# Designing a minibinder against YsnE

The target is the putative N-acetyltransferase YsnE from Gammaproteobacteria.

Target sequence: MSIVVQKDNLSDGAIIELLKSHLEQMYLHSPPESVHALKPDKLIDPTITFWSARVNGVLAGCGALKEVSPVLGEIKSMKTSQGFLRMGIARAVLKAILGEAQKRKYREVKLETGSSKHFAPAIALYQQYGFEPCRPFANYSEDPHSLFFTKKL

Starting binder sequence: QSEPITKEEIRQEIKEFKKEYRLPFEVDDMEKAVYEWAKANGVKEITKEHVLIVMTRIILLWAGKYGNFDQ

A model of the two together, with the target as the first chain:
């Protein structure tokens, strides 16, 4: 297995191109005109670190870790490229993120994910790594489309 | 793209990203995000590469809000 996971400063165009099709899927559920009230300054977060995963130099996925507090991290933006599904990409990214969370001495790492059957493989992966269901955290609220998980470190 | 760019060039790059990725955010707000990111990261002279970094971060955060994640 030759998956290379590294912190990524997002300086090349590969990651933004990976996201283009994801944005189109988002727009099917929330057209751009319905989200015009969102402000980028609420979406900018300098406490987020990004990772990329590459297989033989080809971008295969990404993920992020946000510092919610000095002792709490949030996993965000986990995405596997369509052509690399079921190849252990998300697992490799998750392992790297958890390693960084341990280095930062976080007490817990939390995440939000979708509640539909589409997300069942991701949920199984998180549970395999010791994540357990929890209530919404930080600025999240209960949402029938969202499930929340936590892992103590 | 290591060359510093002007305020007008920053705004032009942002407009191109906004059009290509159909971003719903105002150019002024995205420009502010570039300056805030630059300050937080000790960047004194902004380049096209820095604008790409900030646009990618905005999209990653925003996309994560509305739909996360394949294995």
């Amino acid at each position: 297995m030759s998956i290379v996971v590294q912190k990524d400063n997002l300086s090349d165009g590969a990651i933004i191109e990976l996201l283009k099709s994801h944005l189109e899927q988002m727009y099917l559920h929330s057209p751009p005109e319905s989200v015009h009230a969102l402000k980028p300054d609420k979406l900018i977060d300098p406490t987020i670190t990004f990772w990329s995963a590459r297989v033989n130099g080809v971008l295969a996925g990404c993920g992020a870790l946000k510092e919610v507090s000095p002792v709490l991290g949030e996993i965000k933006s986990m995405k596997t490229s369509q052509g690399f599904l079921r190849m252990g990409i998300a697992r490799a990214v998750l392992k790297a993120i958890l390693g960084e969370a341990q280095k930062r001495k976080y007490r817990e790492v939390k995440l939000e994910t979708g509640s539909s059957k589409h997300f069942a493989p991701a949920i199984a992966l998180y549970q395999q790594y010791g994540f357990e269901p929890c209530r919404p955290f930080a600025n999240y609220s209960e949402d029938p489309h969202s499930l929340f998980f936590t892992k103590k470190l | 793209q290591s060359e510093p760019i002007t305020k007008e060039e920053i705004r032009q790059e942002i407009k191109e990203f906004k059009k290509e990725y159909r971003l719903p955010f105002e150019v002024d707000d995205m420009e502010k995000a570039v300056y805030e990111w630059a300050k937080a990261n000790g960047v004194k002279e902004i380049t096209k590469e820095h604008v790409l970094i900030v646009m990618t971060r905005i999209i990653l955060l925003w996309a994560g809000k509305y739909g996360n994640f394949d294995q």

All structures and mutation effects here are computed predictions, not measurements.

## Helix 3 and the C-terminal tail

The first design changes R to I at position 57 in binder helix 3, where arginine lies against target L10 and F50 and hydrogen-bonds to the backbone of D45 and I48. Predicted binding is stronger, and this becomes the current lead. Isoleucine gives up the hydrogen bonds, keeps L10 and F50, and adds I44. This hydrophobic patch probably suits a nonpolar side chain better than a charge.

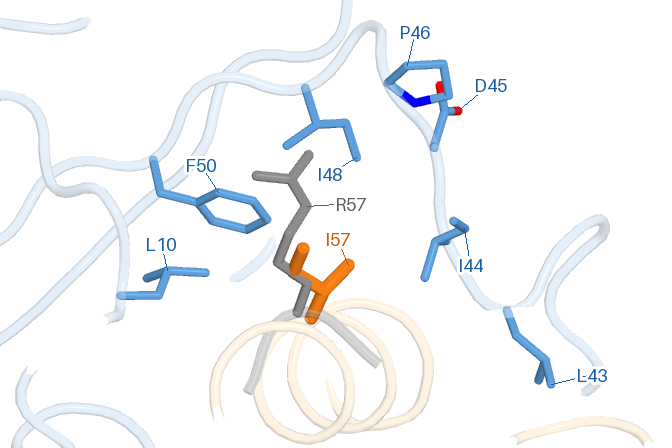
R to I at position 57 near target L10, I44 and F50, with the old side chain gray, the new one orange and target residues blue. The close-ups each come from a single predicted structure, whose polar contacts are dashed; the text follows the consensus of the predictions, so the two can differ.

The next design combines Y to W at position 21, I to E at 58 and F to L at 69. In helix 1, Y21 touches target I16, K20 and L23; I58 meets target L43, and the tail's F69 meets target M78. Predicted binding is much weaker. On the target, tryptophan adds L19, glutamate bonds to the I44 backbone, and leucine moves to H118 and F119. A charge beside L43 may be costly, but its effect is not isolated.

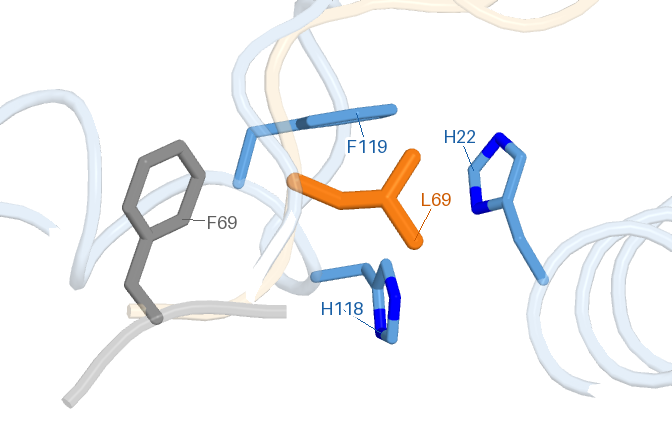
F to L at position 69 near target H22, H118 and F119, with the old binder overlaid on the new pose.

I to R at position 57 comes with W to F at 62 and D to N at 70. On the target, the isoleucine touches L10, I44 and F50, the tryptophan L23, M26, Y27, V35 and P40, and the aspartate L85. The combination is predicted to be very harmful. Arginine regains its backbone bonds, phenylalanine trades P40 for L38, and asparagine bonds to the target's T80 backbone. Undoing the earlier gain probably contributes, as may the smaller ring.

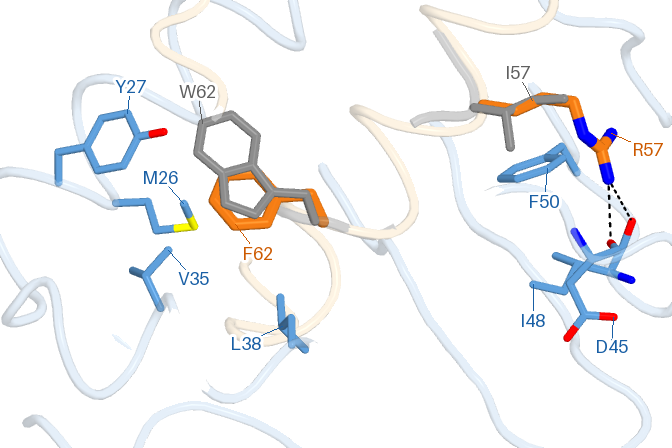
W to F at position 62 and I to R at 57, with target M26, Y27, D45 and F50.

Tried alone, F to L at position 69 replaces the ring resting on target M78. Predicted binding is essentially unchanged, and the lead stays. Leucine touches target H22 instead, suggesting that the tail has comparable alternative placements.

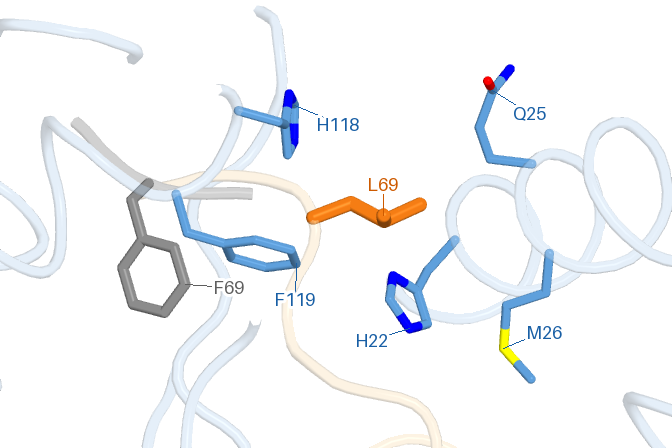
F to L at position 69 near target H22 and M26, with the old binder overlaid on the new pose.

Another design makes M to A at position 30, W to Y at 62 and K to T at 65. Binder W62 sits among target L23, M26, Y27, V35 and P40, while M30 grazes target L43 and K65 grazes target L38 and E112. Predicted binding is reduced. Tyrosine keeps L23 and M26 and gains L38 but loses the rest; alanine only brushes P40, and threonine has no steady partner. Poorer coverage at 62 is a plausible cause, though not a proven one.

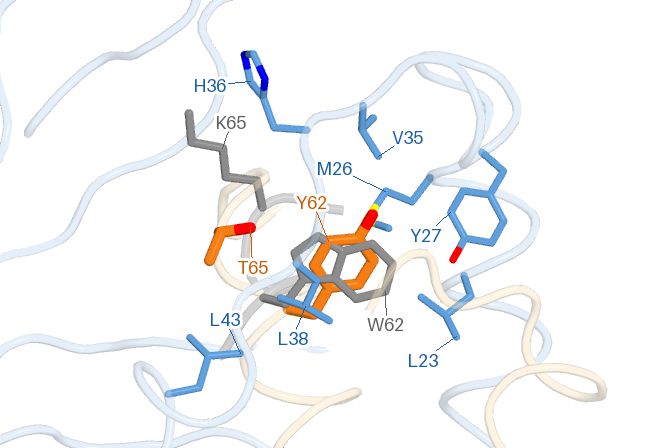
W to Y at position 62 and K to T at 65, with target L23, M26, Y27 and L38.

D to V at position 70 removes a tail charge beside target L85. The mutation is predicted to be harmless but no help, and is not kept. Valine reaches target A90 and A122, perhaps exchanging one modest contact for another.

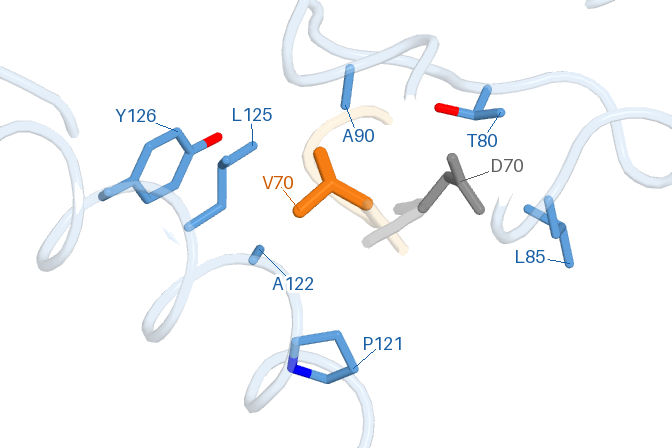
D to V at position 70, with target L85, A90 and A122.

W to E at position 62 replaces the ring spanning target L23, M26, Y27, V35 and P40. This is predicted to destabilize the complex greatly. Glutamate still reaches the first three and hydrogen-bonds to Y27, but that probably cannot repay the loss of a broad ring and the cost of a charge in nonpolar surroundings.

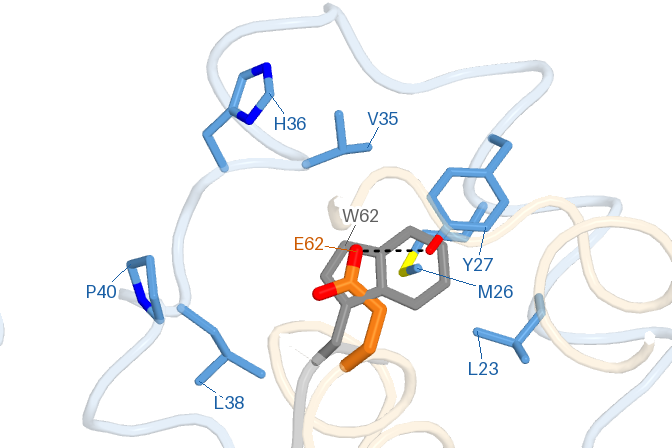
W to E at position 62, with target L23, M26, Y27 and V35.

## Helices 1 and 2 and the tail

Y to V at position 21 is joined by A to I at 33 and D to L at 70. On the target, the tyrosine touches I16, K20 and L23, the alanine L43 and I44, and the aspartate L85. Predicted binding is sharply reduced, and the binder shifts. Valine loses those contacts, making just a backbone hydrogen bond to target Y27; isoleucine adds target P40, and leucine moves to target S77. Lost aromatic packing or extra bulk at 33 could be responsible.

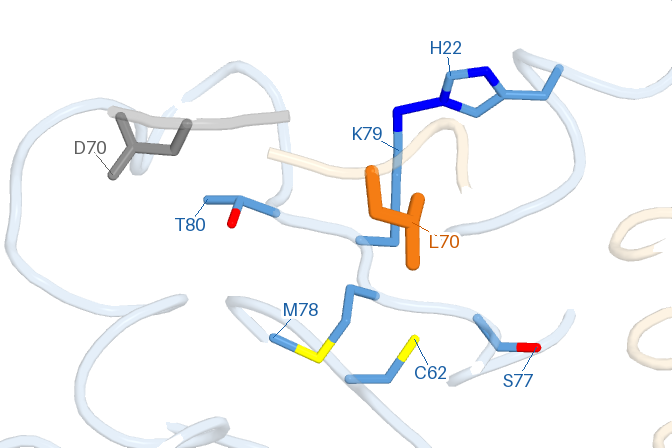
D to L at position 70 near target S77 and T80, with the old binder overlaid on the new pose.

Y to F at position 21 removes only the hydroxyl from the ring against target I16, K20 and L23. Predicted binding is weaker. Phenylalanine keeps all three partners, and although binder T56 loses target I15, the contacts offer no clear explanation.

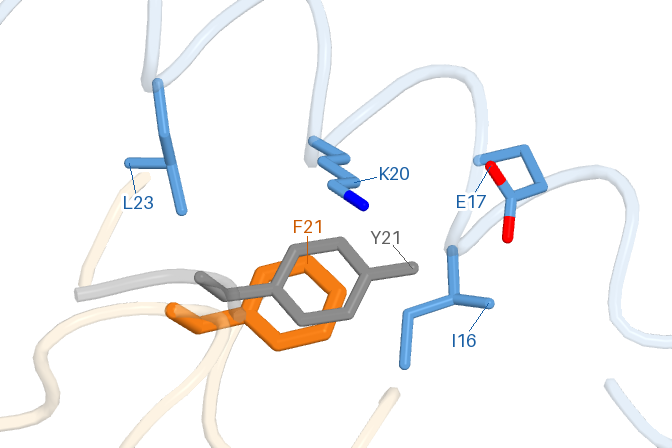
Y to F at position 21, with target I16, E17, K20 and L23.

The following design makes W to Y at position 37, N to K at 68 and F to L at 69. The tryptophan grazes target I44, while the two tail residues touch target H22 and M78, respectively. Predicted binding is improved, and all three mutations enter the current lead. Tyrosine remains peripheral, and leucine meets target H22, S77 and K79. Lysine lies against target G114 and F119, forms a salt bridge with E112 and hydrogen-bonds to S146. That charge pairing is a plausible source of the gain, since the leucine alone made no difference, but no design isolates it.

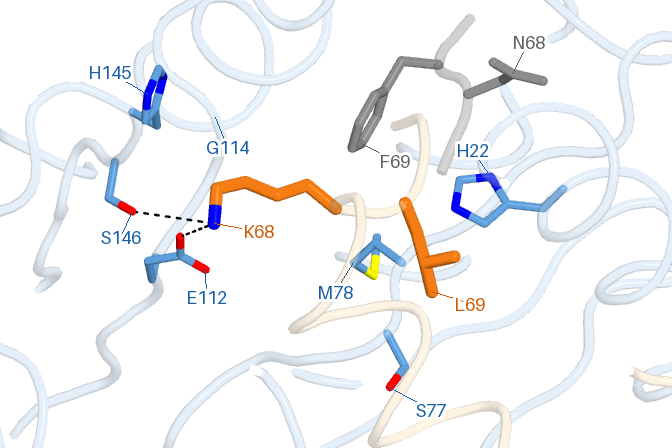
N to K at position 68 and F to L at 69 near target H22, S77, E112 and S146, with the old binder overlaid on the new pose.

## The contact faces of helices 2 and 3

L to Y at position 60 enlarges a residue nestled among target L10, I15, L19, F50 and S77. Predicted binding stays about the same, so leucine remains. Tyrosine loses L10, adds target C62 and G63, and bonds to the backbone of G63 and S77. The site seems to have room, though burying a hydroxyl may offset the added contacts.

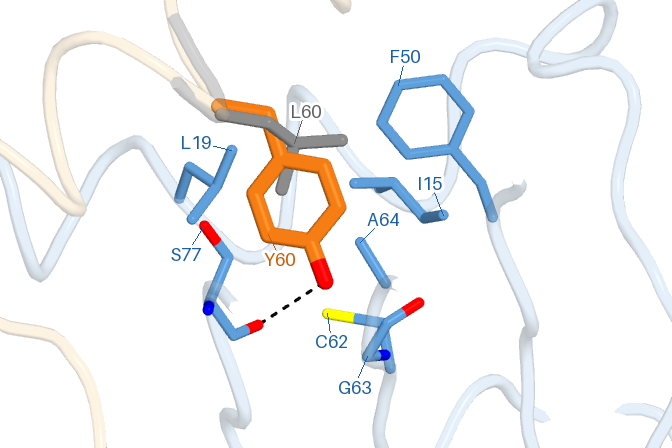
L to Y at position 60, with target F50, C62, G63 and S77.

In helix 2, E to K at position 36 reverses the charge of a residue that only skims target I44. The mutation is predicted to be helpful and joins the current lead. Lysine rests against target D41 and I44 and hydrogen-bonds to the backbone of both. A positive charge probably suits the acidic D41 and nearby carbonyls better than a negative one.

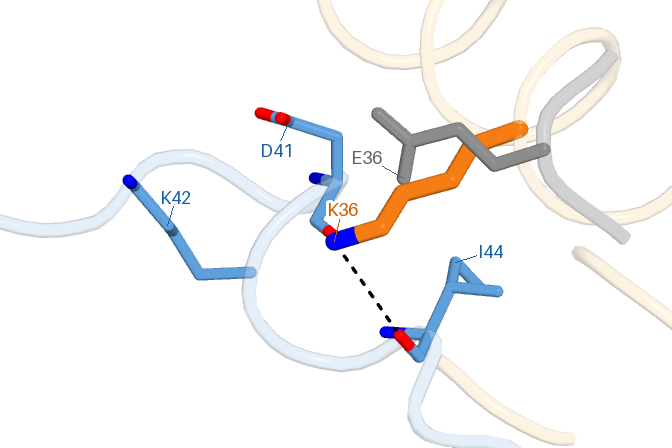
E to K at position 36, with target D41, K42 and I44.

M to L at position 30 alters a helix 2 residue in faint contact with target P40. Predicted binding hardly moves, and the mutation is dropped. Leucine sits more firmly on P40, but binder K36 loses its bond to target I44 and binder I57 its contact there, possibly cancelling any benefit.

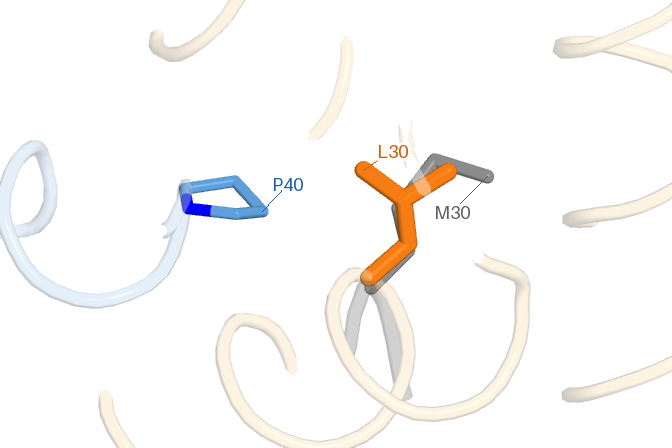
M to L at position 30, beside target P40.

## Around the target's I16–Y27 helix

Y to F at position 21 is tried on this newer lead, where tyrosine touches target I16, K20 and L23 and also hydrogen-bonds to E17. Predicted binding is about unchanged, and tyrosine stays. Phenylalanine loses only the E17 bond, which therefore seems to add little. The contacts do not explain why the same mutation is predicted to be harmful on the earlier lead.

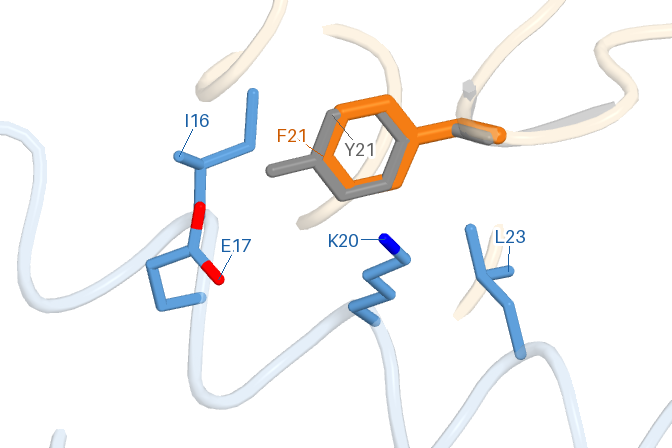
Y to F at position 21, beside target I16, E17, K20 and L23.

Another design combines I to R at position 57, A to P at 63 and L to F at 69. On the target, the isoleucine touches L10, I44 and F50, the alanine M26, and the leucine H22, S77, M78 and K79. Predicted binding is far weaker. Arginine loses I44 and bonds to the target's D45 backbone, proline keeps M26, and phenylalanine trades S77 and M78 for target L19 and M26. Proline may strain helix 3, adding to the likely cost of arginine.

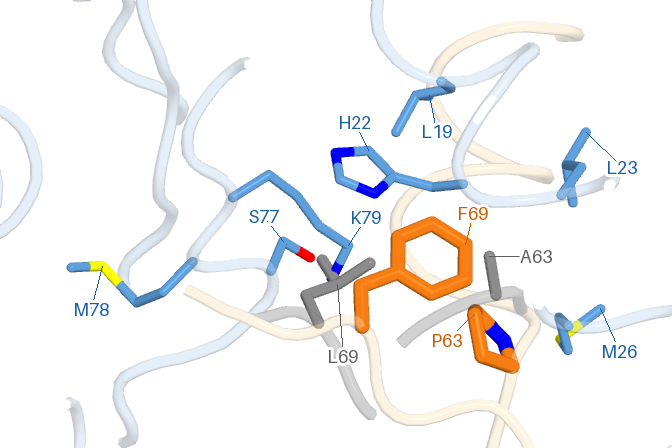
L to F at position 69 and A to P at 63, with target L19, H22, M26 and K79.

L to M at position 69 replaces the branched side chain touching target H22, S77, M78 and K79. The change is predicted to be neutral and is not kept. Methionine retains only K79, while binder Y66 gains target M26 and S30, which may compensate.

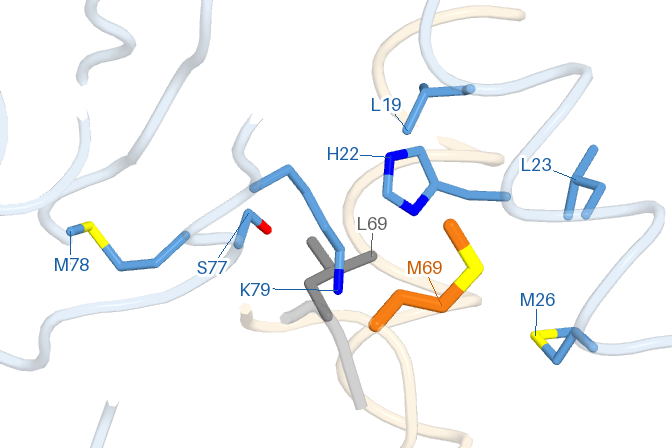
L to M at position 69, with target H22, S77, M78 and K79.

## The whole interface

The best design carries E to K at position 36, W to Y at 37, R to I at 57, N to K at 68 and F to L at 69. Its predicted binding is far stronger than the starting binder's, and its interface is modelled with confidence.

Final binder sequence: QSEPITKEEIRQEIKEFKKEYRLPFEVDDMEKAVYKYAKANGVKEITKEHVLIVMTIIILLWAGKYGKLDQ

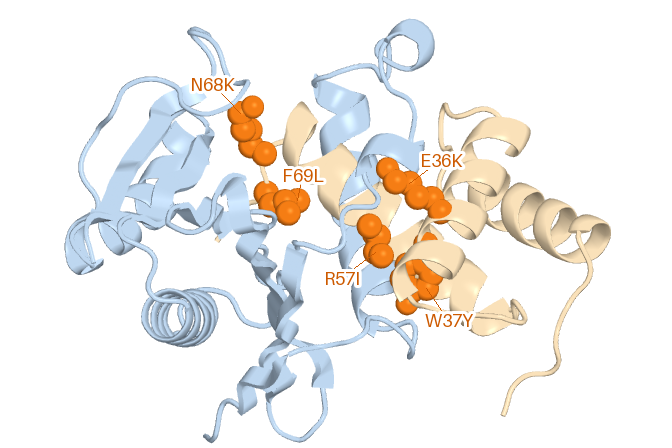
The final complex, with the target pale blue, the binder pale orange and side chains that differ from the start as orange spheres.

The predictions favor a hydrophobic face on binder helix 3: isoleucine at 57 against target L10, I44 and F50, leucine or tyrosine at 60, and tryptophan at 62 against target L23, M26 and Y27. An aromatic ring at 21, most reliably tyrosine, covers target I16, K20 and L23.

Around this core, they favor lysine near target acids, at 36 beside D41 and, less certainly, at 68 beside E112. Binder positions 30, 69 and 70 tolerate the single nonpolar substitutions tried. The clearest things to avoid are arginine at 57 and glutamate at 62. Smaller rings at 62, valine or tryptophan at 21, glutamate at 58 and proline at 63 are also suspect, though each appears only alongside other mutations.